Side-chain changes in a nanobody against a Deinococcus PDZ domain-containing protein

Target sequence, possibly a single domain of the protein: MNHRGQLRLLRRHQPGHQGLGTTGAWLEPLRDGRGVRCRMAHKGSPAEQAGLRGGDEIVAIDGADVRDTLFHELRLGAAPGVSSTYRVRRASRELDLTVTRVARPG

Starting nanobody sequence: EVQLVESGGGVVQPGGSLRLSCAASGSISSINTMAWYRQAPGKQRELVALIWDDGETYSADSVKGRFTISRVNAKDTVYLQMNSLRPEDTALYYCYMLILDPWGTFFYWGQGTLVTVSS

Co-folded model of the target and the binder:
């Protein structure tokens, strides 16, 4: 995963969601627009099945620290079947959760 | 499909004011955050201000006290009131919205509206 967020949003002002899978998690930035927190994992989703929970802070994605990265610079999308490993801080613990994306319902 | 439509850019003298607006259209479940970013020629896009669904805001230090972000949820619209404008504020301003639906988090960008501050 590209730690610096090499997604070139300037060349794609409205990036398409066609062909992207979903983890079924609601992910959001922290209050300064940086980092990632899980607001909720949809019931029955790959995120929930992998153990992701509301309130989890995702501190790294595929080994790259994301805590100081602007949310819009993160590459959070990938095709169905592609996995990401999230290092999660939950209370005083850290966990590694691997989530495999599924096809978006049409 | 969600589309964001920006307006309010233009040419203004230093010390002037502008109000940017951005409305979302289409089928929308829930808008978590709305934001304004800007990009000056040859520079990286930077966050200007962000507003959450509970009304909490964040603004970059460079614009605090001069710019105010606000939202009207009934209209799916975000605003940026820009006061005491400086030449350094010249940039293409982009609206950004983070939308939650039952199948995940999705983000959308507007096309940008140009703000030029020149004497």

The site comprised the target's strand residues Ala25 to Glu28 and Arg39, the loop from Pro29 to Gly33, helical Phe71 and His72, and other loop residues including His17, His42 and Arg104. The nanobody, numbered sequentially, met it with all three CDR loops and part of its framework. All structures and binding effects here were predicted by a model, and none was measured. Each mutant was compared with the reference, the best design up to that point.

Y58N, in CDR2, was predicted to impair binding. The tyrosine had packed against target Asp32, whereas asparagine hydrogen-bonded to the backbone of target Arg31. The nanobody shifted and its Leu47 left target Leu70, so the new bond apparently did not repay the lost packing.

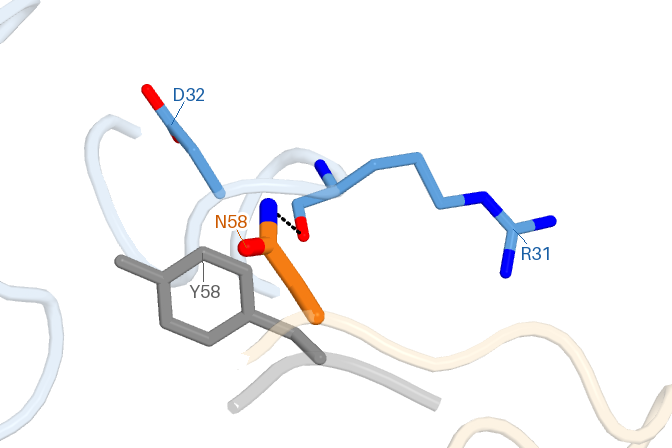
Y58N beside target Arg31 and Asp32, with the old side chain gray, the new one orange and target residues blue. In every panel, a dashed line is a polar contact in that particular model; the text follows the consensus of the predictions, so the two can differ.

Combining W52Y in CDR2 with L98M and W103F in CDR3 was predicted to impair binding severely. In the reference, Trp52 covered target Glu28 to Arg31, Leu98 lay against target Glu28 and Phe71, and Trp103 reached target Thr22 and Pro105. The mutant could not be placed reliably, leaving the responsible change unknown.

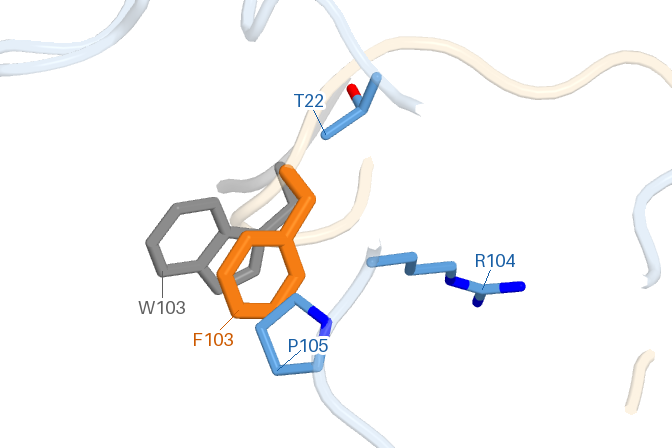
W103F with target Thr22, Arg104 and Pro105.

N32E in CDR1, with T105I and Y108L in CDR3, also brought a large predicted loss of binding, and no dependable complex emerged. Asn32 had hydrogen-bonded to target Glu28, which a glutamate might repel. Isoleucine lacked the hydroxyl with which Thr105 bound the backbone of target Leu27, and leucine removed the ring that lay on target His17.

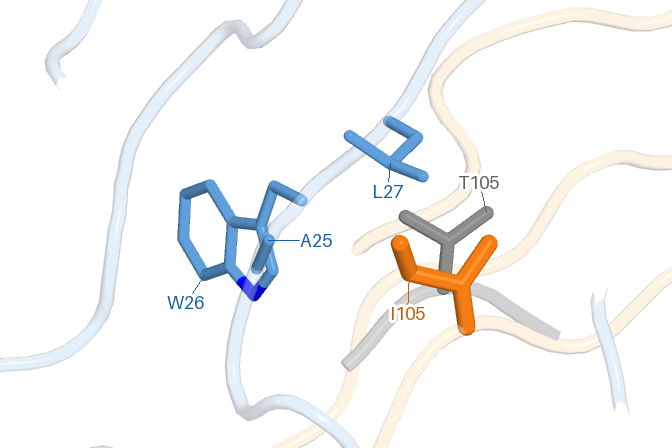
T105I, overlaid on the reference pose, with target Ala25, Trp26 and Leu27.

The pair Y58R and L100V, in CDR2 and CDR3, was expected to impair binding greatly. Tyr58 had rested on target Asp32 and Leu100 on target Trp26 and Arg39. The mutant's position was too uncertain to show what replaced these contacts.

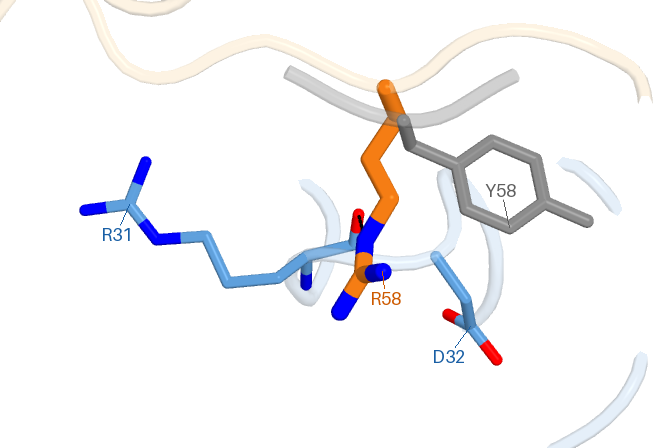
Y58R near target Arg31 and Asp32.

T33V in CDR1, together with L100D and P102G in CDR3, was predicted to improve binding. Valine packed on target Pro29, a nonpolar ring, where threonine had made no lasting contact. Asp100 kept the leucine's contact with target Trp26 but exchanged packing on target Arg39 for packing and a hydrogen bond with target His42. Gly102, like the proline, only grazed the target. Nanobody Asp101 lost its backbone bond to target Trp26, while Thr105 gained one to target Ala25, perhaps because glycine let the loop resettle. The individual contributions could not be separated, and this mutant became the reference.

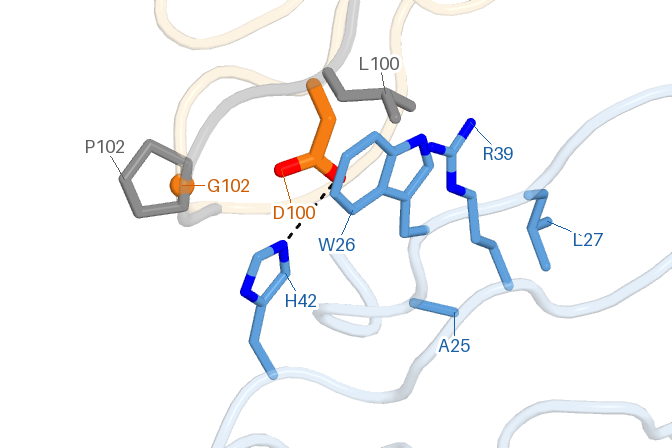
L100D and P102G with target Ala25, Trp26, Leu27, Arg39 and His42.

Predicted binding was impaired by D101L with G102A, both in CDR3. Leucine gave up the aspartate's salt bridge to target Arg104, although its backbone bonded to target Trp26, and alanine remained marginal to the interface. Nanobody Asp100 switched from target His42 to a salt bridge with target Arg39, and Trp52 lost target Pro29. The earlier arrangement of acidic groups seemed to suit this basic surface better.

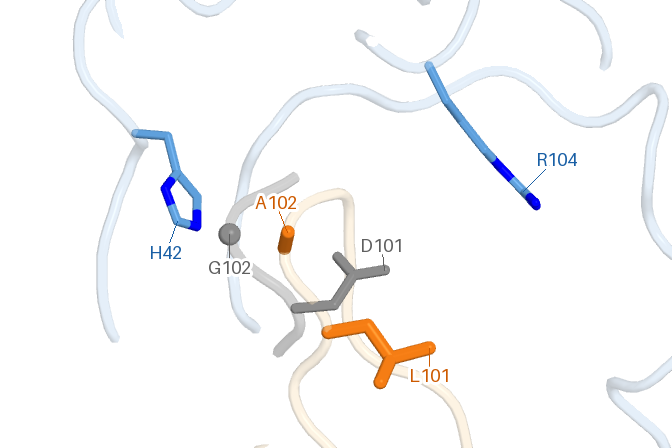
D101L and G102A with target His42 and Arg104.

L50F, in CDR2, was likewise predicted to impair binding. Leucine had only brushed target Asp32 and Gly33, while phenylalanine packed against target Pro29 and Gly33. The added contact did not explain the outcome.

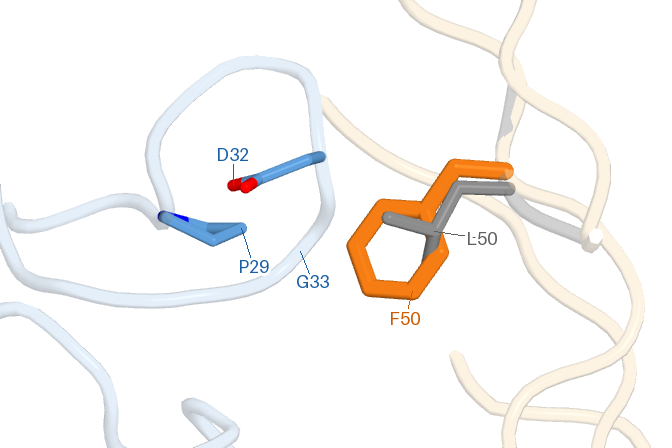
L50F with target Pro29, Asp32 and Gly33.

The CDR1 change S30N improved predicted binding and was carried into the reference. Both serine and asparagine sat at the fringe of target Trp26. The pose moved, and nanobody Thr105 stopped packing on target Leu27, so the contacts offered no clear reason for the gain.

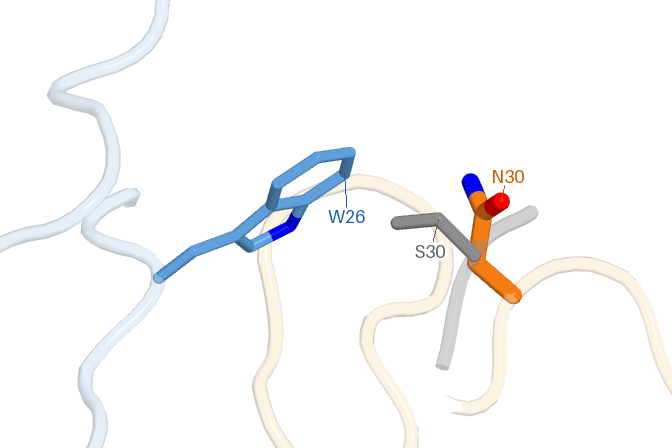
S30N next to target Trp26.

V33L, Y58K and T105W, one in each CDR, were together predicted to impair binding sharply, and gave no trustworthy pose. Val33 had packed on target Pro29, Tyr58 on target Arg31 and Asp32, and Thr105 had bonded to the backbone of target Leu27. A bulky tryptophan may have fitted poorly against the strand, but it was not tested alone.

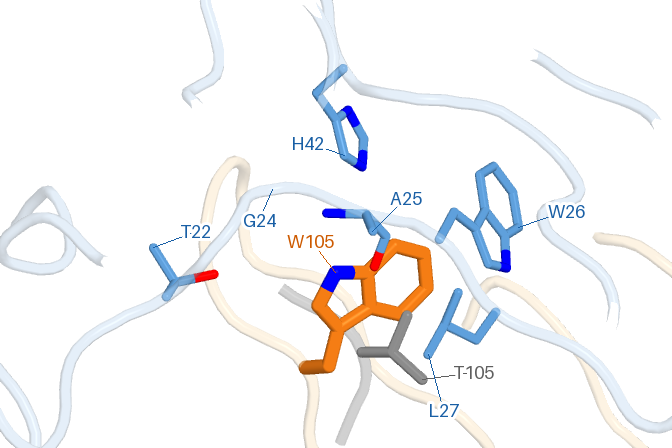
T105W with target Thr22, Gly24 to Leu27 and His42.

For D53G in CDR2 with F106W in CDR3, the model predicted impaired binding. Glycine erased the salt bridge to target Arg39, a plausible cost, while tryptophan packed on target His17 and Arg104 as phenylalanine had. In the shifted complex, nanobody Val33 lost target Pro29, Leu98 moved onto it from target Glu28, and CDR3 gained contacts with target Trp26.

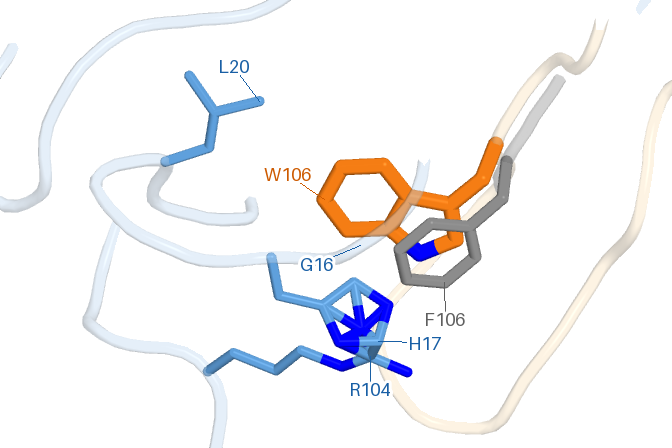
F106W with target Gly16, His17, Leu20 and Arg104.

Y96R, at the base of CDR3, was by itself predicted to impair binding heavily. Arginine still packed on target His72, and nanobody Thr105 gained contact with target Trp26, so the contacts did not account for the drop. Possibly a flexible, charged chain was a poor substitute for an aromatic ring against the histidine.

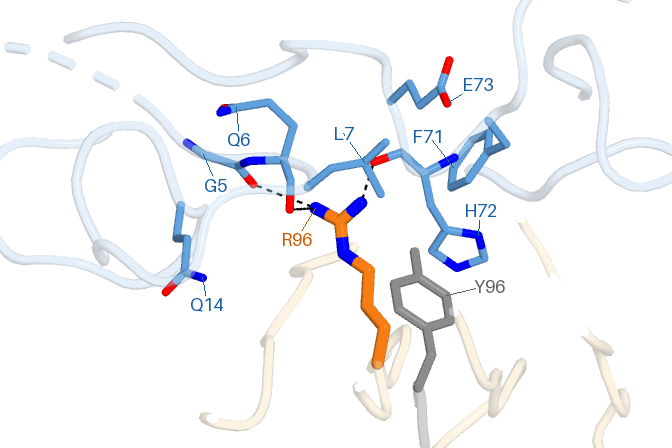
Y96R among target Gly5, Gln6, Leu7, Gln14, Phe71, His72 and Glu73.

L98K, in CDR3, was expected to impair binding. Lysine retained the leucine's packing on target Glu28 and Phe71 and added a hydrogen bond to the backbone of target Leu27. The nanobody shifted, its Thr105 lost the bond to that same residue, and its Phe107 met target Phe71. Placing a charge beside the phenylalanine ring may have been costly.

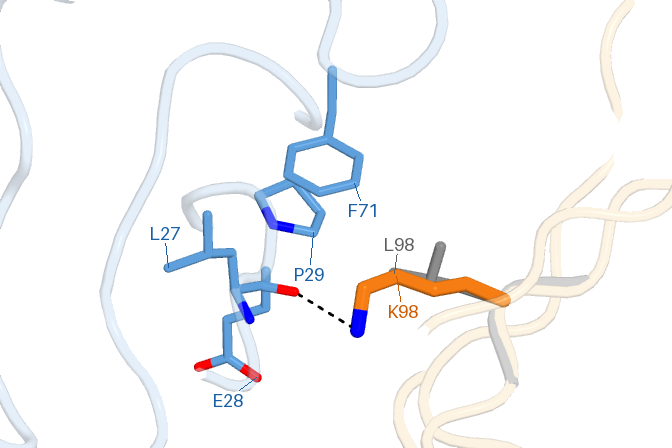
L98K with target Leu27, Glu28, Pro29 and Phe71, the reference overlaid on the new pose.

With L98Q, the predicted impairment was large. Glutamine also bonded to the backbone of target Leu27 and touched target Phe71, but lost the leucine's packing on target Glu28. As the pose shifted, nanobody Phe107 reached target Phe71 and Tyr96 came off target His72. Along with the lysine result, this suggested that the position favored nonpolar packing over an extra hydrogen bond.

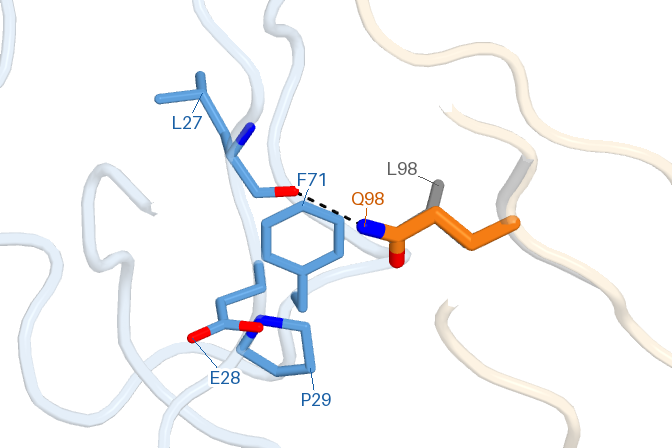
L98Q with target Leu27, Glu28, Pro29 and Phe71, the reference overlaid on the new pose.

N32D, W52G and L98G, spread over the CDRs, were jointly predicted to impair binding drastically, and the complex could not be modelled with confidence. The glycines stripped away the side chains covering target Pro29 to Arg31, Glu28 and Phe71. Asn32 had hydrogen-bonded to target Glu28 and Arg39, and aspartate could have repelled the former.

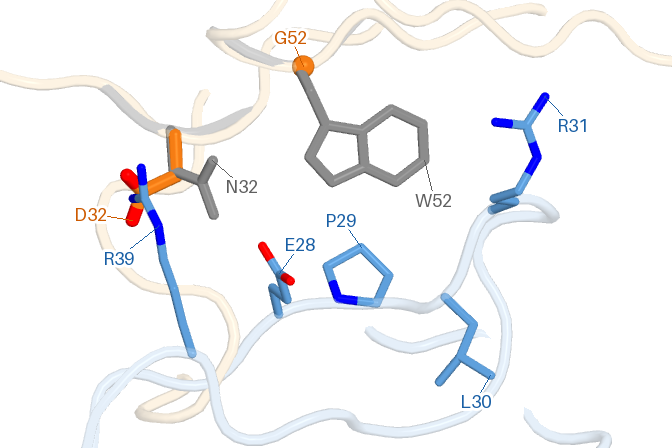
N32D and W52G, overlaid on the reference pose, with target Glu28 to Arg31 and Arg39.

W103Y with F106L, both in CDR3, was predicted to improve binding, and the pair was kept. Tryptophan had spread across a broad target patch including Thr22, Gly24, His42 and Pro105. Tyrosine retained just the backbone bond to Thr22 and the packing on Pro105. Leucine took over the phenylalanine's contacts with target His17 and Arg104. The pose shifted, with nanobody Trp52 regaining target Glu28 and Tyr58 leaving target Arg31. The smaller pair may have let the nanobody seat better, though neither change was tested alone.

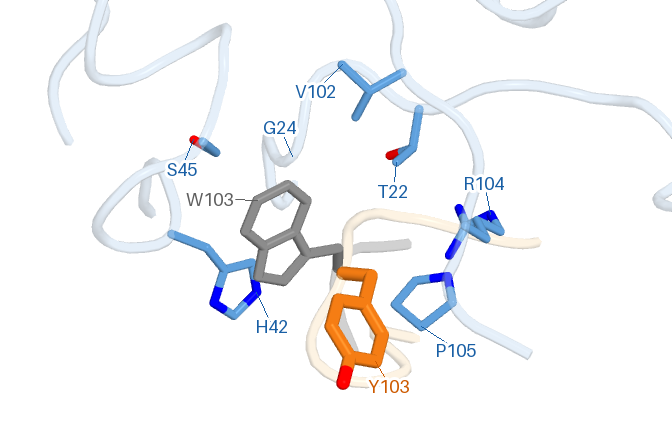
W103Y with target Thr22, Gly24, His42, Ser45, Val102, Arg104 and Pro105.

E56D in CDR2 plus D100N in CDR3 impaired predicted binding. The shorter aspartate lost the glutamate's packing and salt bridge with target Arg31, presumably for lack of reach. Asn100 still touched target Trp26 and hydrogen-bonded to target His42, but no longer packed on the histidine. Nanobody Trp52 also lost target Glu28.

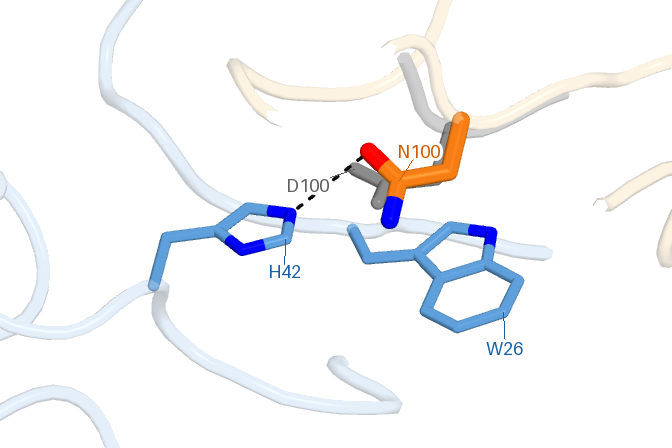
D100N with target Trp26 and His42.

Y58H in CDR2, with L98S and Y108T in CDR3, was predicted to impair binding markedly. Histidine kept contact with target Asp32 and added target Arg31. Serine, however, scarcely reached target Phe71, and threonine lost the tyrosine's packing on target His17. Nanobody Phe107 lost its backbone bond to target His17 while gaining packing on target Phe71 and Leu76, and Asp54 lost its salt bridge to target Arg31. The two shortened CDR3 side chains probably left their target surfaces poorly covered.

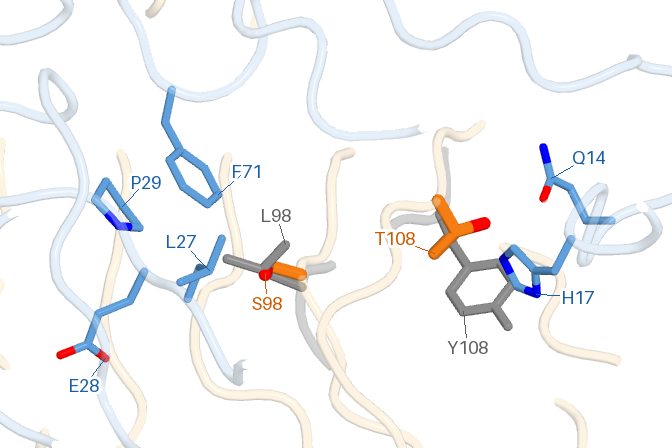
L98S and Y108T with target Gln14, His17, Leu27, Glu28, Pro29 and Phe71.

The best design carried S30N, T33V, L100D, P102G, W103Y and F106L. It had a confidently modelled interface and was predicted to bind far better than the starting nanobody.

Final nanobody sequence: EVQLVESGGGVVQPGGSLRLSCAASGSISNINVMAWYRQAPGKQRELVALIWDDGETYSADSVKGRFTISRVNAKDTVYLQMNSLRPEDTALYYCYMLIDDGYGTLFYWGQGTLVTVSS

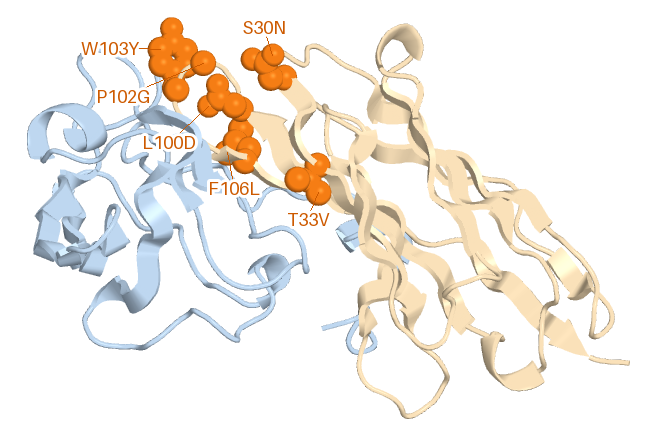
The final complex, with the target pale blue, the nanobody pale orange and the changed side chains as orange spheres.

Overall, the predictions favored nonpolar and aromatic cover at the core of the site. Single changes gave the clearest support to nanobody Leu98 against target Glu28 and Phe71, Tyr96 against target His72, and Tyr58 against target Asp32. Combined changes were consistent with keeping Trp52 and Val33 around target Pro29, and Tyr108 on target His17, with the moderately sized Tyr103 and Leu106 on target Pro105 and Arg104.

Around this core, the favored designs matched basic target residues with acids: Asp53 for Arg39, Asp54 and the longer Glu56 for Arg31, and Asp101 for Arg104. They also used small polar groups, with Asp100 bonding to target His42, Asn32 to target Glu28, Thr105 to the target strand's backbone, and Asn30 beside target Trp26. The predictions argued against polar or very small residues at nanobody position 98, arginine at 96, asparagine at 58, phenylalanine at 50, and combinations that removed or shortened the salt-bridging acids.